# Fitting a minibinder to an I36 family protein

The target is a peptidase inhibitor family I36 protein from Streptosporangiales. Its binding site combines a proline-rich loop with neighboring strands and loops, which carry both hydrophobic and charged side chains.

Target sequence: MNGIVRRVSLTVAGAAVAAGVTVPVSAAHADEPLPCPRIFGVLCVFTGPNGHGELRLFRHEEQFLAPPVRSAQNQSPLPWCLYRDPGFNGEHREIDRGQTIGDLGFHAHSARPGNCPA

The binder has 72 residues and meets this site with two helices, the loop between them, and its tails.

Starting binder: QSPTPEQIREFQEASKEFFKEFARENGIPEENASDEQFQKLLRGFARWYRRYKRQLKRKGRPAPFKFTVPGQ

All structures and binding effects here come from evaluating computer-modelled interfaces, and none is measured. Each variant is built on the best design so far, called the template.

## The connecting loop and second helix

Q: The binder's loop residue Ser34 makes a backbone hydrogen bond to target Arg59. What does S34A do?

A: Predicted affinity holds steady, and the template stays. Ala34 only grazes Arg59, which suggests that the serine's interaction adds little.

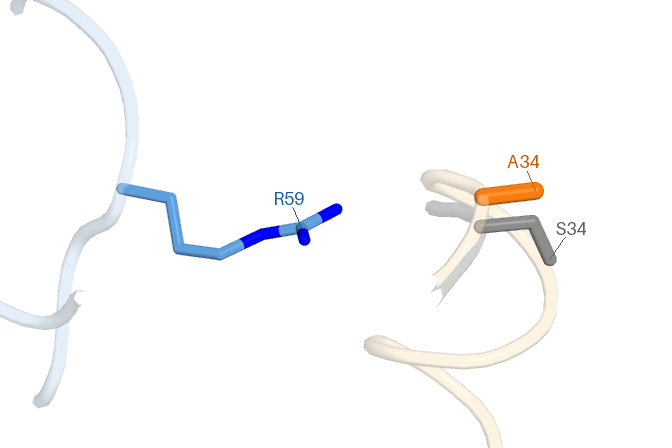
S34A beside target Arg59, with the old side chain in gray, the new one in orange and the target in blue. Here and below, any dashes link polar atoms that lie close in one sampled model; the text counts only contacts that most of the models share.

Q: Phe38, on the binder's second helix, rests against target Val42 and Arg59. How does F38E fare?

A: Computed binding drops sharply, and the variant has no reliable bound pose. The likely cause is the loss of a large nonpolar ring, which even a charge complementary to Arg59 cannot make up for.

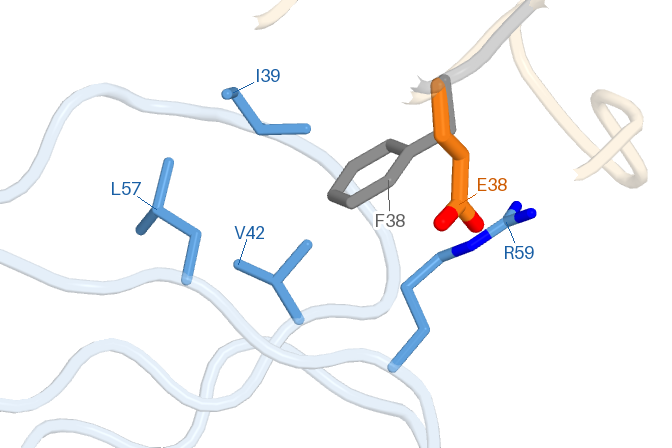
F38E overlaid on the template's pose, with target Ile39, Val42, Leu57 and Arg59.

Q: Farther along that helix, binder Phe45 lies against target Pro37. What happens with F45H?

A: The prediction is essentially unchanged, so phenylalanine stays. His45 still meets Pro37, and hydrogen bonds appear from binder Gln12 to target Arg38 and between the backbones of binder Thr68 and target Leu55. Aromatic rings stack well on proline, which may be why histidine can stand in.

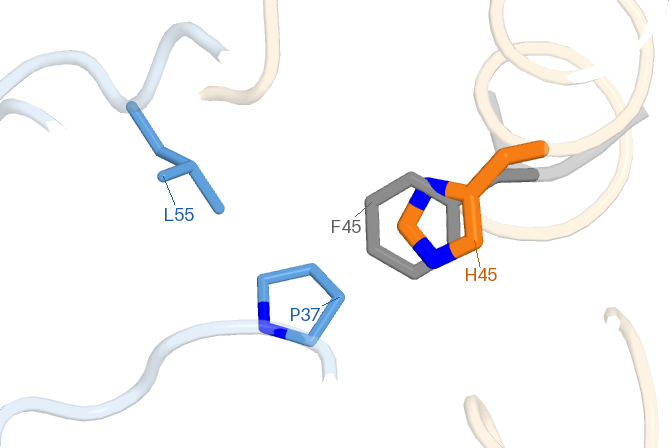
F45H with target Pro37 and Leu55.

Q: What if F45I replaces that same ring on target Pro37 with a branched side chain?

A: Predicted affinity falls. Ile45 contacts target Ile39 instead, and binder Phe19 also loses touch with Pro37. A flat ring seems to suit this position better than hydrophobicity alone.

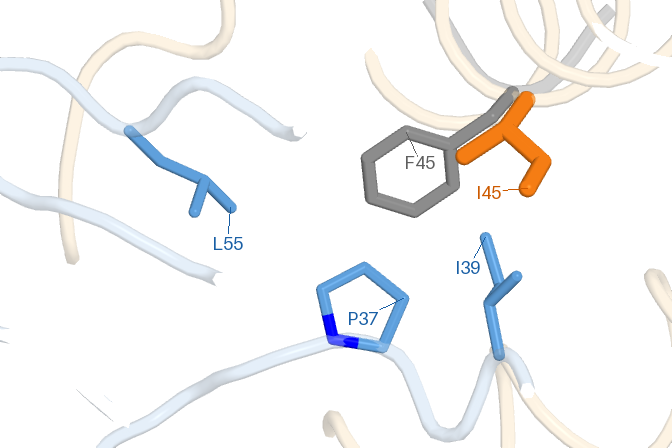
F45I with target Pro37, Ile39 and Leu55.

Q: Back at binder Phe38, over target Val42 and Arg59, what does the uncharged substitution F38Q do?

A: It comes out far behind in the prediction, with no dependable placement on the target. Glutamate's charge is therefore unlikely to be the whole problem, since both polar replacements give up the ring's hydrophobic surface.

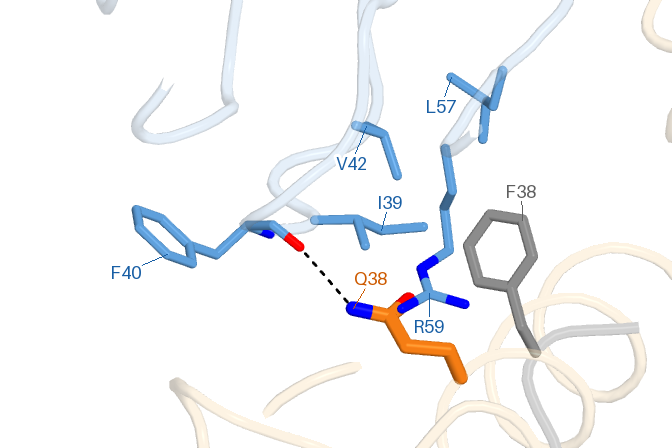
F38Q among target Ile39, Phe40, Val42, Leu57 and Arg59.

Q: In the binder's connecting loop, Glu31 leans on target Phe40. What comes of shortening it with E31D?

A: Predicted affinity rises, and this variant becomes the template. Asp31 keeps the Phe40 contact, while the additions are on the binder's first helix: Ile8 reaches target Pro33, Gln12 hydrogen-bonds to target Arg38, and Ser15 bonds to that arginine's backbone. The shorter side chain may let the binder settle differently, though the Gln12 bond also appears with F45H, to no net benefit.

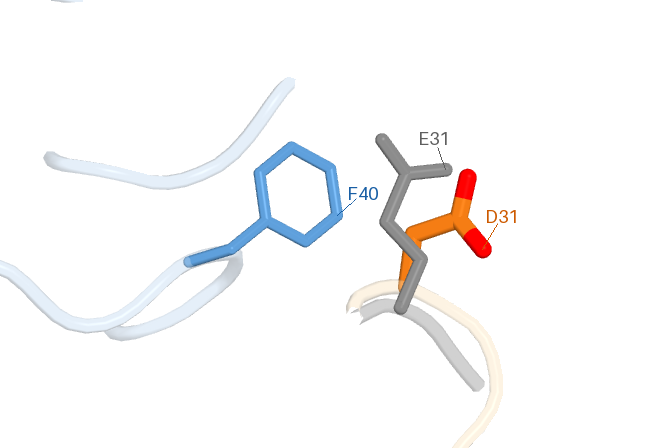
E31D next to target Phe40.

## Along the target's proline-rich loop

Q: Binder Ile8, on the first helix, now touches target Pro33 and Pro35. How does I8V compare?

A: This variant is predicted to bind more weakly. Val8 touches both prolines too, so the contacts offer no clear explanation. Being a carbon smaller, valine may simply cover them less fully.

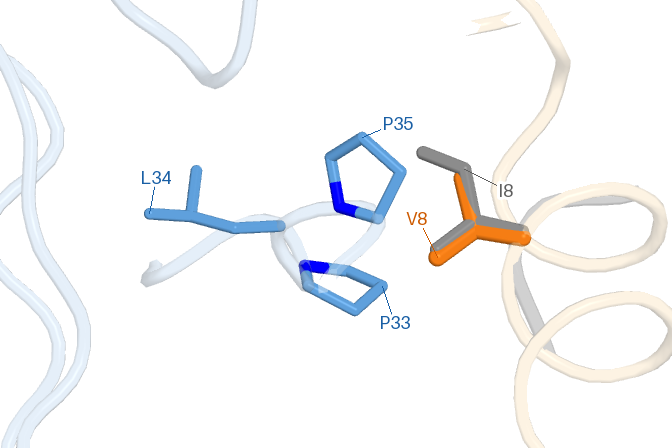
I8V with target Pro33, Leu34 and Pro35.

Q: Pro64, in the binder's C-terminal tail, also sits against target Pro35. What is the effect of P64L?

A: Computed binding goes up, and P64L joins E31D in the template. Leu64 has the same partner, and no new contacts account for the gain. Leucine might fit the target's ring more closely, or removing proline might ease a constraint on the tail.

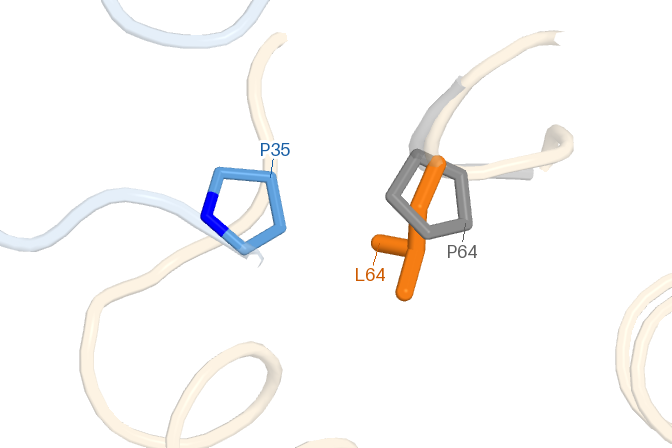
P64L beside target Pro35.

Q: On the first helix, binder Lys16 lies alongside target Arg38, another positive residue. What does K16L change?

A: The prediction hardly moves, and the substitution is not kept. Leu16 still contacts Arg38, and binder Leu41 picks up target Ile39. Any repulsion between the like charges appears to cost little.

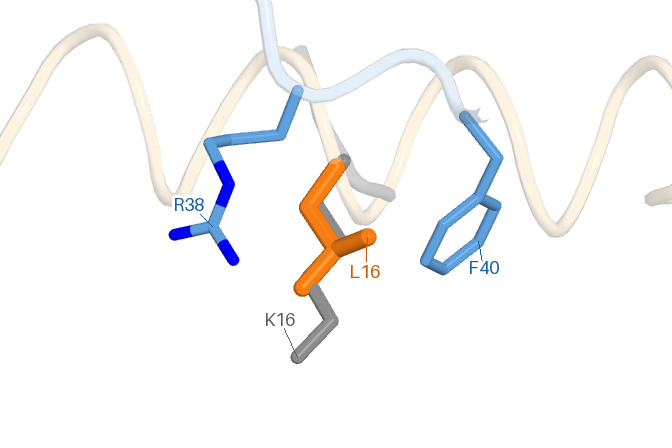
K16L with target Arg38 and Phe40.

Q: A helical turn away, binder Phe19 covers target Arg38 and Ile39. Where does F19L land?

A: It is computed to be about level with the template, which stays. Leu19 holds only Ile39, which binder Leu41 now also touches, while binder Gln12 and Ser15 give up contacts around target Pro37 and Arg38. A smaller hydrophobic residue seems adequate, perhaps because gains offset losses.

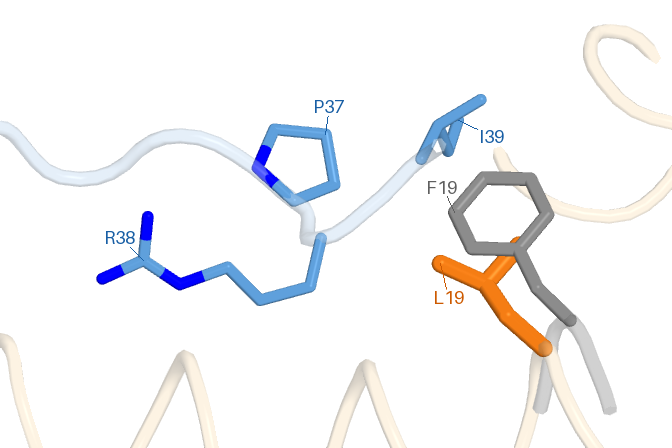
F19L with target Pro37, Arg38 and Ile39.

Q: In this template, binder Phe45 spans target Pro37 and Leu55. What follows from F45P?

A: The substitution is computed to be strongly unfavorable, and no trustworthy complex emerges. Proline removes the aromatic ring and lacks the backbone NH that a helix uses for hydrogen bonding, so it probably disturbs both the contact and the helix beneath it.

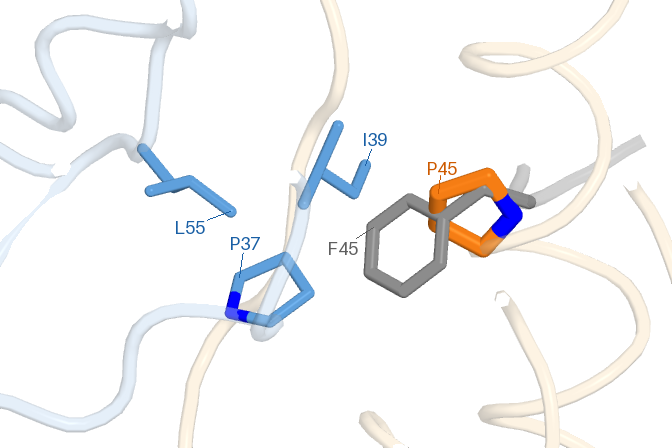
F45P with target Pro37, Ile39 and Leu55.

Q: Glu30, in the binder's connecting loop, only brushes target Phe40. What does reversing its charge with E30R do?

A: Predicted affinity is much the same, and Glu30 remains. Arg30 lies more fully against Phe40, as arginine often does with aromatic rings. Binder Ile8 gains target Leu34, but binder Phe38 loses target Ile39, so the changes may cancel.

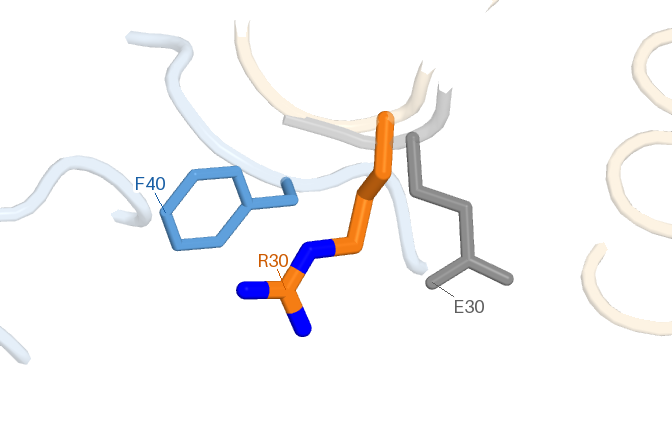
E30R next to target Phe40.

Q: Binder Lys16 borders target Arg38. How does the charge reversal K16E play out?

A: Computed binding shows no real shift, so the template keeps lysine. Glu16 forms a salt bridge with Arg38, but binder Ser15 loses its contact with target Pro37 and its bond to the Arg38 backbone. Salt bridges compete with water and often yield little, which could explain why positive, neutral and negative residues fare alike here.

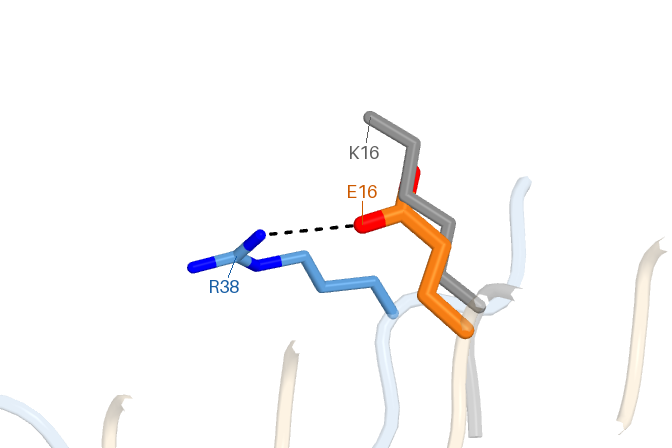
K16E beside target Arg38.

## The target's strands and flanking loops

Q: In the binder's tail, Phe65 nestles among target Pro35, Phe46 and Leu55. What does F65I bring?

A: The prediction is roughly a tie, leaving the template as it is. Ile65 keeps those partners and adds target His52 and Gly53, while binder Ile8, Arg9 and Leu41 gain contacts along the proline-rich loop. Hydrogen bonds from binder Ser2 to His52 and from the binder's Lys66 backbone to Gly53 disappear, possibly offsetting the extra packing.

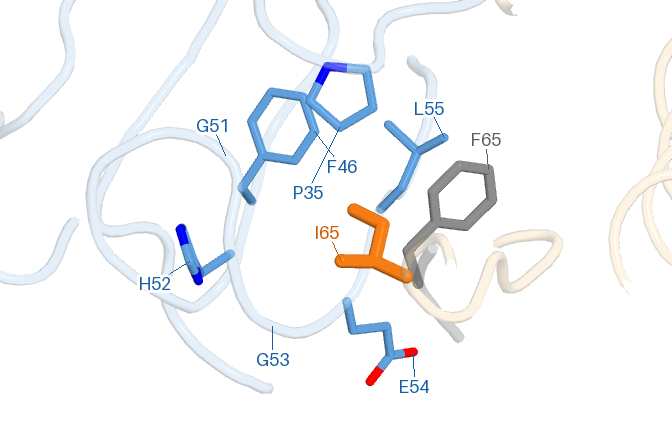
F65I with target Pro35, Phe46 and the stretch from Gly51 to Leu55.

Q: And what about F65L, which puts isoleucine's isomer in place of the ring against target Pro35, Phe46 and Leu55?

A: Computed binding goes down. Leu65 retains those partners and adds target Gly53 and Glu54. Changes elsewhere match those of F65I, except that binder Leu64 also leaves Pro35. With such similar contacts, the difference may lie in how each side chain's branching fits the surface.

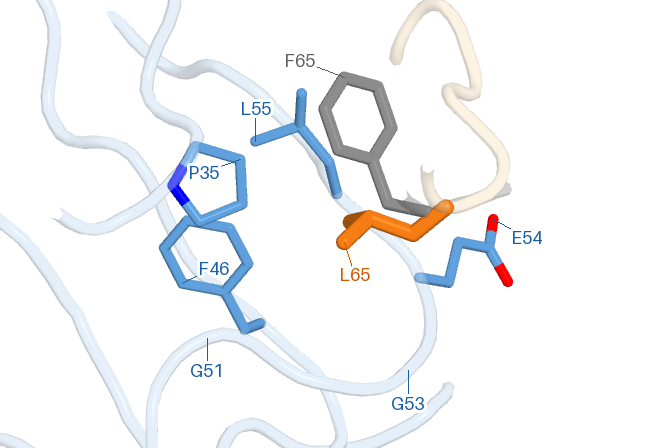
F65L with target Pro35, Phe46, Gly51, Gly53, Glu54 and Leu55.

Q: Binder Phe38 now presses on target Ile39, Val42 and Arg59. What is the result of F38P?

A: The variant comes out behind in the prediction. Pro38 makes no lasting contact with the target, binder Ala33 and Asp35 lose their hydrogen bond and salt bridge to Arg59, and binder Leu64 leaves target Pro35. New packing by binder Phe19 and Phe45 does not compensate. Loss of the ring is again the likely cause, though the contacts do not explain why proline costs less than the polar replacements.

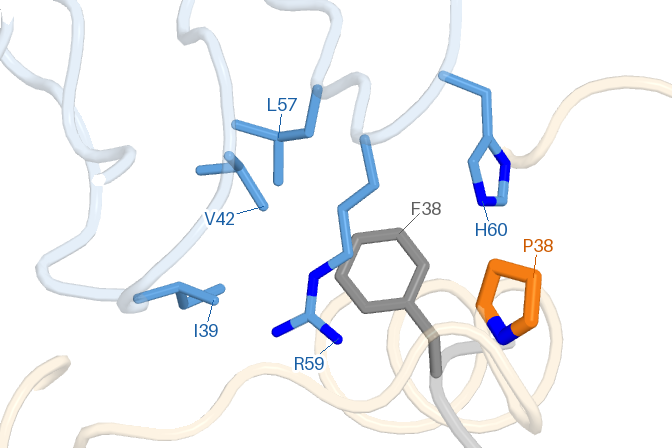
F38P with target Ile39, Val42, Leu57, Arg59 and His60.

Q: Gln12, on the binder's first helix, hydrogen-bonds to target Arg38 and to the backbone of target Leu34 and Cys36. What happens when Q12N shortens it?

A: Predicted affinity stays about where it is, and glutamine is retained. Asn12 keeps the backbone bonds and touches Arg38 without bonding to it. Binder Ile8, Leu41 and Phe67 gain packing, while binder Leu64 loses target Pro35. Either amide seems able to reach the target's backbone.

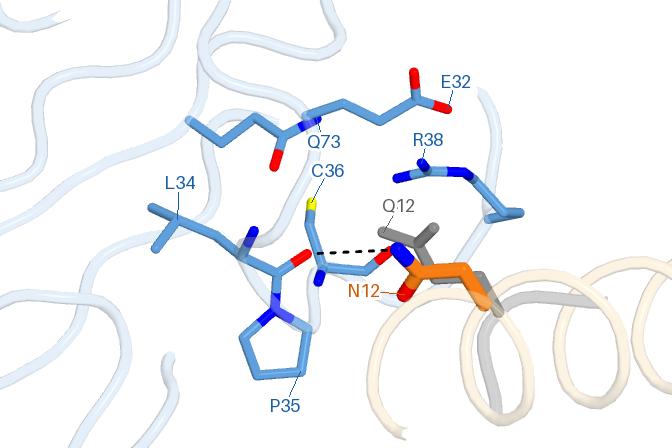
Q12N with target Glu32, Leu34, Pro35, Cys36, Arg38 and Gln73.

## The whole interface

The best design is E31D+P64L, which is predicted to bind far more tightly than the starting binder.

Final binder: QSPTPEQIREFQEASKEFFKEFARENGIPEDNASDEQFQKLLRGFARWYRRYKRQLKRKGRPALFKFTVPGQ

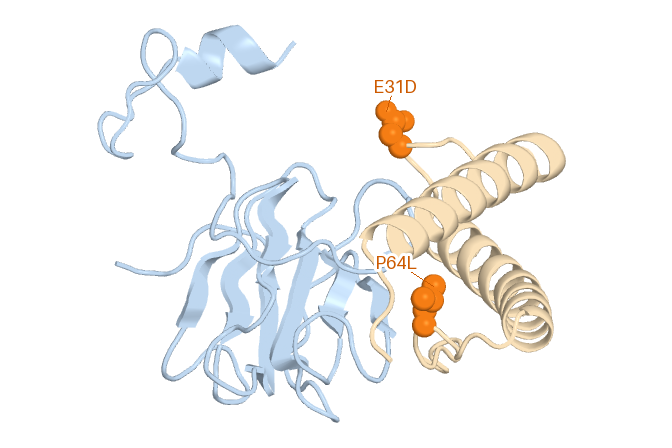
The final complex, with the target in pale blue, the binder in pale orange and the E31D+P64L side chains as orange spheres.

The predictions favor a binder that covers the target's nonpolar surface with well-fitting side chains. On the second helix, that means phenylalanine at 38, against target Ile39, Val42 and Arg59, and a flat ring at 45, either phenylalanine or histidine, over target Pro37. Around target Pro35, they prefer isoleucine at binder position 8, leucine at 64, and phenylalanine or isoleucine at 65.

Among polar binder residues, aspartate is favored over glutamate at 31, and either amide serves at 12. The modelled interface also includes a salt bridge from binder Asp35 to target Arg59 and backbone pairing of binder Lys66 with target Gly53 and Leu55, although neither position is varied. Binder positions 16, 19, 30 and 34 tolerate the substitutions tried.

The predictions argue against polar side chains at 38, proline at 38 or 45, and the seemingly mild hydrophobic swaps I8V, F45I and F65L.